The site on this bacterial SCP2 domain-containing protein posed a mixed chemical problem. Its helices and loops set basic and acidic side chains beside small nonpolar patches, so a binder had to cover greasy surface without leaving polar groups stranded. The binder was an antibody Fv, numbered here sequentially along each chain. All structures and outcomes below came from a structural model and are plausible predictions that have not been checked by experiment.

Target: MADQLVYLSAEWRDEAEKRLKAELEPEKMKRITSSMSNIYTQCPDGKDRYLFFGFRDGRLETLSVGEGEPPEAEFRITGAYDTFARISRAELGSQRALMTGKLKLKGNMVKALKLASIADRLNKVLSTIPASY

Starting design: VH: QVQLVQSGAEVKKPGASVKVSCKASGYTFTNLQSHWVRQAPGQGLEWMGYIDPKDGNTKYNEKFRGKATMTSDTSASTAYMELSSLRSDDTAVYYCARTGVKDLSLPYWGQGTTVTVSS VL: DIVMTQSPSTLSASVGDRVTITCKASQDVGDFVAWYQQKPGKAPKLLISDASTLQSGVPSRFSGSGSGTEFTLTISSLQPDDFATYFCQQVLILPLTFGQGTKLEIK

In silico complex, binder last:
């Protein structure tokens, strides 16, 4: 039987890091050096959570999950848990989510929109993780 | 199969209004924005705006603010666009289109509704 | 507003020709460009998204390229069904804007 990992759990984070490091190609990630903190509101358990990504030269350097204050990042993105879950399942694109107001951004909006296709590559890899939401 | 079926052609006098409908099928209507695009006779395409059926939020091209009003009926899976205070230069084909999943490209279009404004 | 400028406005070609249509954006739009085909009396049809991603059911003779401010649509061997008007569109920021169109005619 296939085991499902709870989205944003420590076990999910470990599998996400493994797959992202194995599958993301630096050139297709435009060799970015950047960071983002995704801040989840309206989580099923009532607690706000964060997911942090740090990239160097197109490679994942840091991936962390947690509660409370997120790590400082170039982009700080806030949205409902269900919105982020749809993006993680590749059911919604990041550019559409930002442009239609489903996500709120602190950071340079034009730069974030141009990087949305790179974020969607990342989320396509995450969509391969058997996860419960 | 995604389909967008628009209401039929309209002939109107200046000063009247018209409401064009766009019936959606083959997808969850509330998940994706409905766009409206104008094409005047012999001219190119102009994006007019969209409506998000989930919450009724709209975004308009400023050129059409005050001219166009976009609404939806989620129980009927139908988007609407009303044009007010019609003038002869509102004569055009009006298309509805569904947004892309990832970005705002337009993969599905209705057949178009011709609105003719003449005295 | 981002202006999309197509060239040429009209292109005459024969069946079997290789044709190229160009589109220039007034500012950097990354890869956020779509290409549409429109035949008289019909709705536009999406051919290409993300500057180069071919849509399902579109013949492989169509291809797109470019990034930033310069984009091309190429038809490698023109077929009779390809005589139509072609539009580019930027989809990065609102308002969404189309190029003025390129009419592809039989020579």
């Amino acid at each position: 039987m296939a085991d499902q990992l709870v989205y944003l759990s420590a076990e999910w984070r470990d599998e996400a890091e493994k797959r992202l490091k194995a599958e993301l190609e630096p050139e297709k990630m435009k060799r970015i050096t950047s960071s983002m903190s995704n801040i989840y509101t309206q989580c099923p358990d009532g607690k706000d959570r964060y997911l942090f990504f740090g990239f160097r030269d197109g490679r994942l350097e840091t991936l962390s999950v947690g509660e409370g204050e997120p790590p400082e990042a170039e982009f700080r993105i806030t949205g409902a848990y269900d919105t982020f879950a749809r993006i993680s399942r590749a059911e919604l694109g990041s550019q559409r989510a930002l442009m239609t107001g489903k996500l709120k951004l602190k950071g340079n909006m034009v730069k974030a929109l141009k990087l949305a296709s790179i974020a969607d590559r990342l989320n396509k890899v995450l969509s391969t993780i058997p996860a419960s939401y | 199969q995604v389909q967008l079926v628009q209401s039929g052609a309209e002939v109107k006098k200046p000063g009247a209004s018209v409401k064009v409908s766009c019936k959606a099928s083959g997808y969850t209507f509330t998940n994706l924005q409905s766009h409206w695009v104008r094409q005047a006779p012999g001219q190119g395409l102009e994006w007019m705006g969209y409506i998000d059926p989930k919450d009724g939020n709209t975004k308009y091209n400023e050129k059409f603010r005050g001219k166009a009003t976009m609404t939806s009926d989620t129980s009927a899976s139908t988007a609407y666009m009303e044009l007010s205070s019609l003038r002869s230069d509102d004569t055009a084909v009006y298309y509805c289109a569904r947004t892309g999943v990832k970005d705002l490209s337009l993969p599905y279009w209705g057949q178009g509704t011709t609105v003719t404004v003449s005295s | 507003d981002i202006v999309m400028t197509q060239s040429p406005s009209t292109l005459s070609a024969s069946v079997g020709d290789r044709v190229t249509i160009t589109c220039k954006a007034s500012q950097d739009v990354g890869d956020f460009v779509a290409w549409y085909q429109q035949k008289p009396g019909k709705a536009p049809k999406l051919l290409i998204s993300d500057a180069s991603t071919l849509q399902s059911g579109v013949p492989s003779r169509f291809s797109g390229s470019g990034s930033g401010t310069e984009f091309t649509l190429t038809i490698s061997s023109l077929q009779p069904d390809d005589f139509a008007t072609y539009f580019c569109q930027q989809v990065l920021i609102l308002p969404l804007t189309f190029g003025q169109g390129t009419k592809l005619e039989i020579k």

## Candidate 1: light 30

The swap was light glycine 30 to glutamine, in CDR-L1, where the glycine had no steady contact with the target. It was predicted to be severely damaging, and the starting design remained the current lead. The complex could not be placed reliably, so no contacts explained the loss.

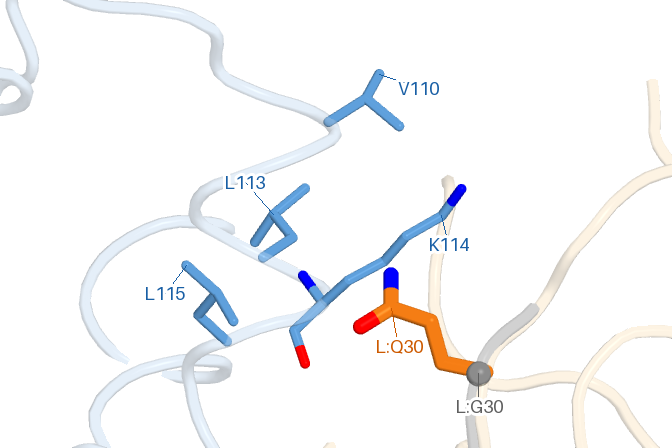
Light glycine 30 to glutamine is overlaid on the earlier pose, with the old residue gray, the new one orange, and target Val110, Leu113, Lys114 and Leu115 blue. The close-ups each come from a single predicted structure, whose polar contacts are dashed; the text goes by what most predictions agree on, which may be fewer bonds.

## Candidate 2: heavy 31

In CDR-H1, heavy asparagine 31 to aspartate replaced a residue that only grazed target Arg86 and Arg96. This was predicted to be advantageous and was carried forward. The backbone of heavy Asp31 hydrogen-bonded to target Arg96. No salt bridge appeared, but a negative charge probably suited the neighbourhood of these arginines.

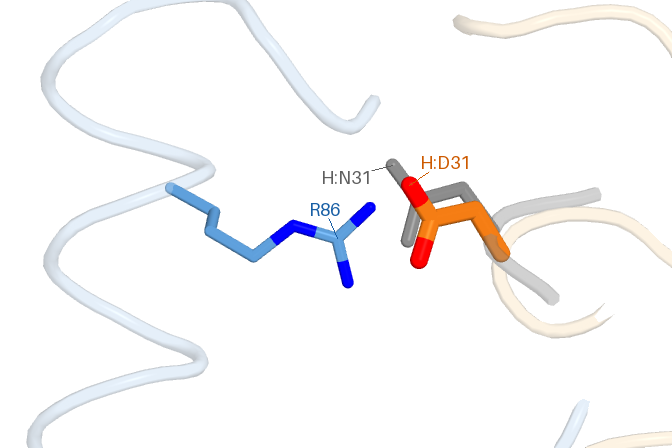
Heavy asparagine 31 to aspartate is shown with target Arg86.

## Candidate 3: heavy 101

Heavy valine 101 to asparagine altered a CDR-H3 residue whose backbone hydrogen-bonded to target Arg96 and to the backbone of target Gly93. The predicted effect was strongly damaging, and the current lead stood. With no trustworthy pose for the variant, the cause remained unclear.

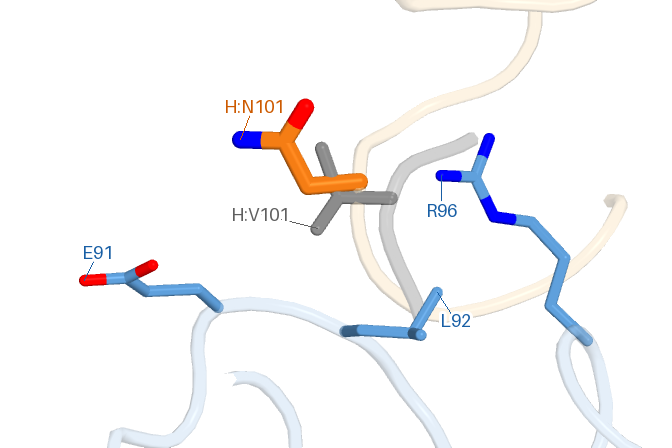
Heavy valine 101 to asparagine is shown with target Glu91, Leu92 and Arg96.

## Candidate 4: light 32

Light phenylalanine 32 to alanine removed a CDR-L1 ring that rested against target Gln95. The swap was predicted to be tolerated, ranking about level with the current lead, and was not kept. Alanine made no lasting contact, and the backbone of light Leu92 lost its hydrogen bond to target Gln95. These interactions apparently contributed little at this stage.

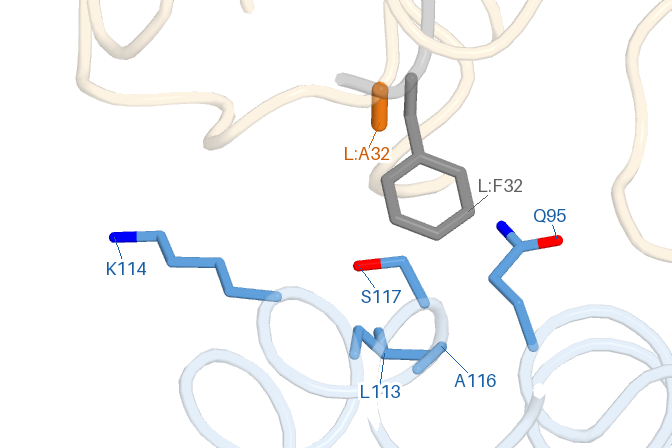
Light phenylalanine 32 to alanine appears beside target Gln95, Leu113, Lys114, Ala116 and Ser117.

## Candidate 5: heavy 33 and 102

This candidate combined heavy glutamine 33 to glutamate with heavy lysine 102 to tyrosine. The glutamine had hydrogen-bonded to target Arg96 and leaned on target Thr100. The lysine had lain against target Gly93 and shared a backbone hydrogen bond with target Arg96. Together the swaps were predicted to be advantageous, and both entered the current lead.

Heavy Glu33 kept the threonine contact and formed salt bridges with target Arg96 and Lys102. Heavy Tyr102 settled against target Ala90, Gly93 and Asp120, bonding backbone to backbone with that glycine. Light Phe32 gained contact with target Ala116, while light Leu92 and Leu94 lost their packing against target Lys114 and Met99, respectively. Charge pairing and the broader ring could both have helped, but this comparison did not separate them.

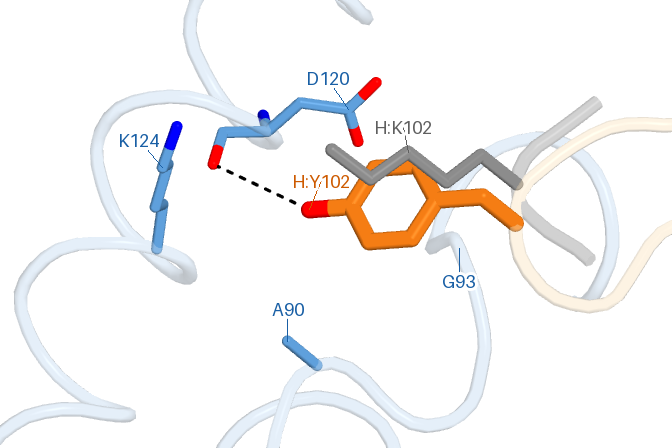
Heavy lysine 102 to tyrosine is shown with target Ala90, Gly93, Asp120 and Lys124.

## Candidate 6: heavy 99

Heavy threonine 99 to glutamate changed a CDR-H3 residue that just brushed target Arg96. It was predicted to be damaging, so threonine stayed. The glutamate packed against target Arg96 and formed a salt bridge, and light Leu94 regained target Met99, but the backbone of heavy Gly100 lost its hydrogen bond to the arginine. Since heavy Glu33 already paired with that charge, another acid may not have repaid the cost of shedding its water.

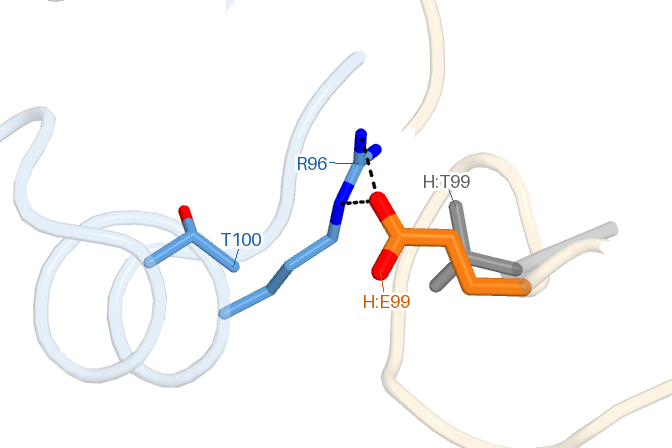
Heavy threonine 99 to glutamate appears with target Arg96 and Thr100.

## Candidate 7: light 30 and 32

Light glycine 30 to glutamine was paired with light phenylalanine 32 to tyrosine. The glycine still lacked a steady partner, while the phenylalanine touched target Gln95 and Ala116. The combination was predicted to be advantageous and became the current lead.

Light Gln30 hydrogen-bonded to the backbone of target Leu113, Ala116 and Ser117 and to the serine's side chain, and lay against target Lys114 and Ser117. Light Tyr32 preserved the ring contacts and added a hydrogen bond to target Asp120. Light Leu94 recovered target Met99, while light Leu92 lost target Leu113. The same glutamine had fared very badly in candidate 1, so its value seemed to depend on context. The tyrosine, the intervening heavy-chain swaps, or both may have helped position it.

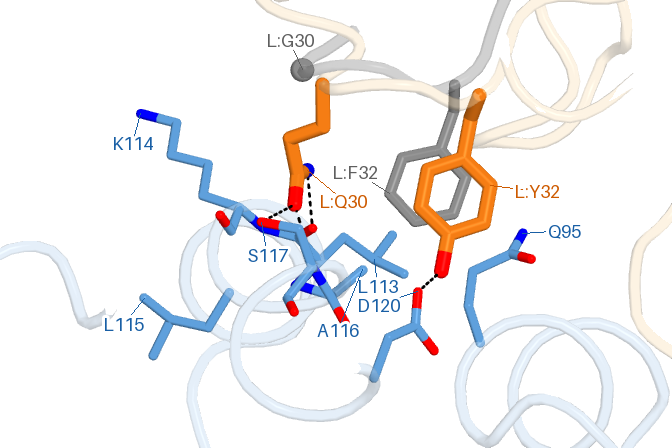
Light glycine 30 to glutamine and phenylalanine 32 to tyrosine are shown with target Gln95, Leu113 through Ser117, and Asp120.

## Candidate 8: light 92

In CDR-L3, light leucine 92 to arginine replaced a residue that hydrogen-bonded through its backbone to target Gln95. Predicted to be severely damaging, the swap was dropped. That bond survived, but light Gln30 lost its bonds to the backbone of target Leu113, Ala116 and Ser117. The long, charged side chain probably disturbed the seating of neighbouring CDR-L1.

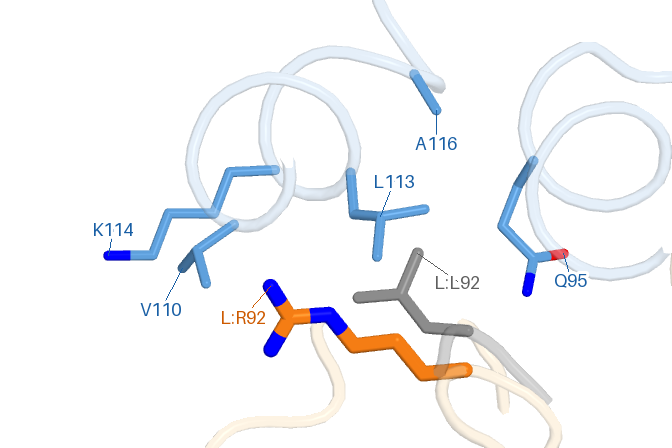
Light leucine 92 to arginine appears among target Gln95, Val110, Leu113, Lys114 and Ala116.

## Candidate 9: heavy 104 and light 92

Heavy leucine 104 to tryptophan came with light leucine 92 to glutamine. The heavy leucine, in CDR-H3, had nestled against target Arg96 and Met99, and the light leucine had its backbone bond to target Gln95. The pair was predicted to be highly damaging, and neither was kept. No dependable pose emerged. Crowding by tryptophan and added polarity at light 92 were both possible causes.

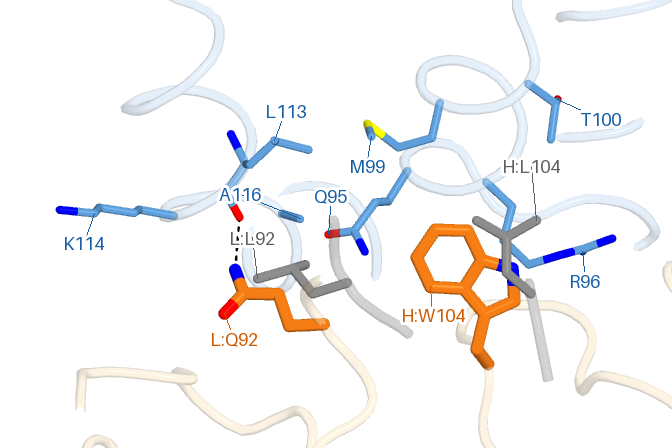
Heavy leucine 104 to tryptophan and light leucine 92 to glutamine are shown with target Gln95, Arg96, Met99, Thr100, Leu113, Lys114 and Ala116.

## Candidate 10: light 28

Light aspartate 28 to asparagine neutralized a CDR-L1 residue in marginal contact with target Lys30. The change was predicted to be tolerated, with no clear gain, and the current lead was unchanged. Asparagine found no steady partner, suggesting that this charge mattered little in the current pose.

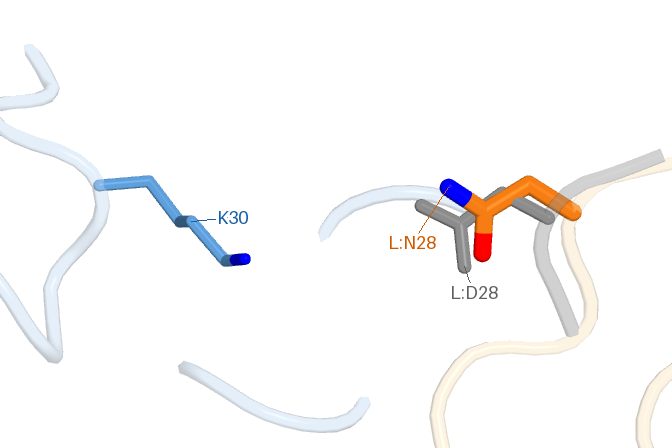
Light aspartate 28 to asparagine is shown with target Lys30.

## Candidate 11: heavy 102

Heavy tyrosine 102 to valine shortened a residue that now covered target Ala90, Leu92, Gly93 and Asp120 and hydrogen-bonded to the aspartate and the glycine backbone. This was predicted to be damaging, and tyrosine was retained.

Valine kept only the backbone bond. Heavy Tyr50 lost a hydrogen bond to the backbone of target Met99, and heavy Lys54 came close to the like charge of target Arg86. These costs apparently outweighed a restored bond from the heavy Asp31 backbone to target Arg96 and packing of heavy Val101 against target Glu91.

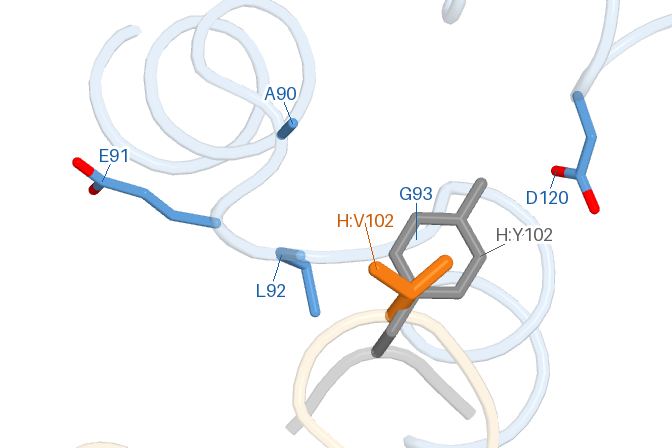
Heavy tyrosine 102 to valine appears with target Ala90 through Gly93 and Asp120.

## Candidate 12: heavy 101

The swap was heavy valine 101 to glutamine, at a residue whose backbone bonded to target Arg96. It was predicted to be advantageous and joined the current lead. In place of that contact, heavy Gln101 hydrogen-bonded to target Arg86. Polarity alone was an unlikely explanation, given how poorly asparagine had done. Glutamine's extra methylene may have supplied the necessary reach, although the two amides were tried in different backgrounds.

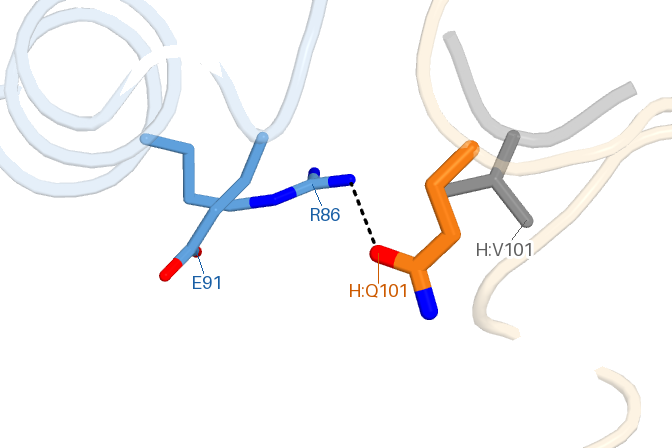
Heavy valine 101 to glutamine is shown with target Arg86 and Glu91.

## Candidate 13: heavy 102 and 104

Heavy tyrosine 102 to lysine was combined with heavy leucine 104 to phenylalanine. The tyrosine had engaged target Ala90, Leu92, Gly93 and Asp120, and the leucine had touched target Arg96 and Met99. The predicted result was damaging, so the current lead held.

Heavy Phe104 spread across target Gln95, Arg96, Met99 and Thr100, but heavy Lys102 kept only the backbone bond to target Gly93, and heavy Gln101 lost target Arg86. The wider packing seemingly did not make up for those losses.

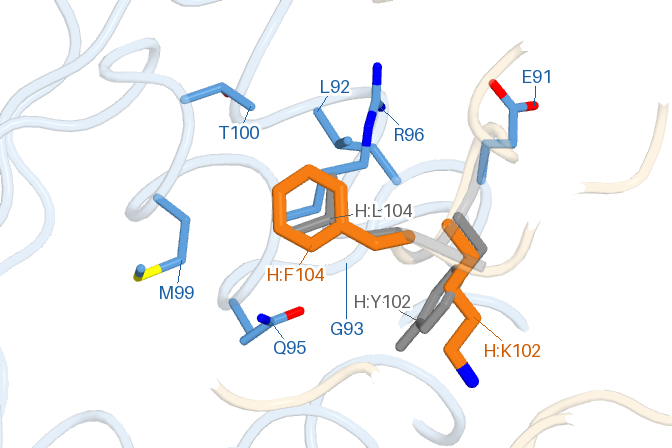
Heavy tyrosine 102 to lysine and leucine 104 to phenylalanine appear with target Glu91, Leu92, Gly93, Gln95, Arg96, Met99 and Thr100.

## Candidate 14: heavy 102

Heavy tyrosine 102 to lysine was made alone, replacing the ring that lay between the target's Ala90 loop and Asp120. It was predicted to be damaging and was set aside. Lysine hydrogen-bonded to the backbone of target Ala90 and Gly93 but lost the packing and the bond to target Asp120. Together with the valine result, this suggested that the tyrosine side chain itself mattered. The separate effect of heavy Phe104 remained unknown.

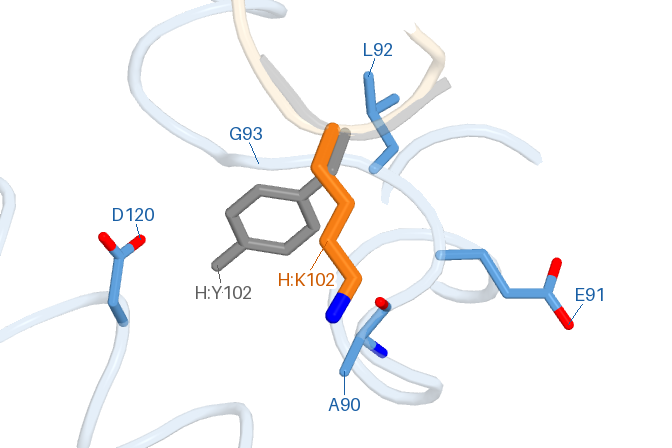
Heavy tyrosine 102 to lysine is shown with target Ala90 through Gly93 and Asp120.

## Candidate 15: light 30

Light glutamine 30 to valine replaced the residue that hydrogen-bonded along target Leu113, Lys114, Ala116 and Ser117. The swap was predicted to be severely damaging, and glutamine stayed. Valine merely skimmed target Leu113 and Lys114. Light Ile93 gained contact with target Met99, but heavy Gln101 lost target Arg86, and heavy Lys54 drew near that arginine. A short nonpolar side chain could not replace the amide's bonds, and their loss may have shifted the wider interface.

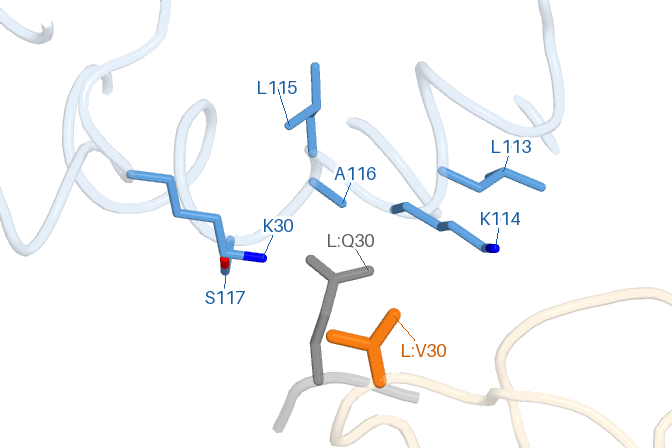
Light glutamine 30 to valine appears with target Lys30 and Leu113 through Ser117.

## The resulting design

Candidate 12 was the best overall, ranking far above the start with a confidently predicted interface. It carried heavy Asp31, Glu33, Gln101 and Tyr102, and light Gln30 and Tyr32.

Final design: VH: QVQLVQSGAEVKKPGASVKVSCKASGYTFTDLESHWVRQAPGQGLEWMGYIDPKDGNTKYNEKFRGKATMTSDTSASTAYMELSSLRSDDTAVYYCARTGQYDLSLPYWGQGTTVTVSS VL: DIVMTQSPSTLSASVGDRVTITCKASQDVQDYVAWYQQKPGKAPKLLISDASTLQSGVPSRFSGSGSGTEFTLTISSLQPDDFATYFCQQVLILPLTFGQGTKLEIK

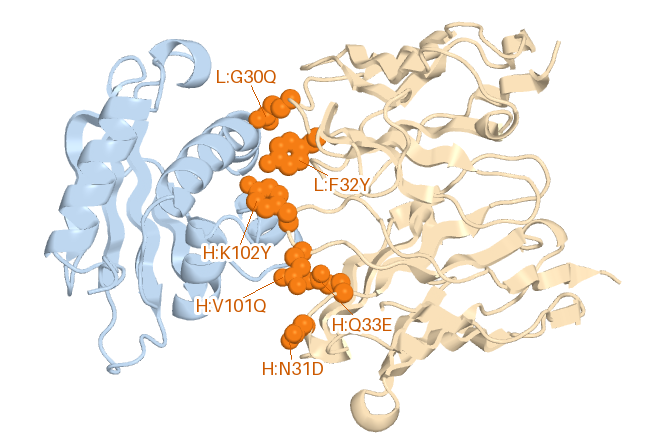
The whole final complex is shown with the target pale blue, the binder pale orange, and the side chains that differ from the start as orange spheres.

On the heavy chain, the predictions favored acids facing the target's basic patch: Glu33 paired with target Arg96 and Lys102, and heavy Asp52 with the same lysine. Heavy Asp31 was also favored, though it held no steady contact in the end. Heavy 101 did best with an amide long enough to reach target Arg86, and heavy 102 with tyrosine, covering the target's Ala90 loop and bonding to target Asp120. Heavy Tyr50, heavy Leu104 and light Leu94 supplied packing around target Met99 and Thr100.

On the light chain, the predictions favored Gln30 against the exposed backbone from target Leu113 to Ser117, together with light Tyr32 reaching target Asp120. That glutamine was disfavored as a lone change to the starting design. The predictions also argued against an extra acid at heavy 99, asparagine at heavy 101, valine or lysine at heavy 102, valine at light 30, arginine at light 92, and heavy Trp104 combined with light Gln92. Overall, they favored polar groups that reached a specific partner while leaving neighbouring hydrogen bonds intact.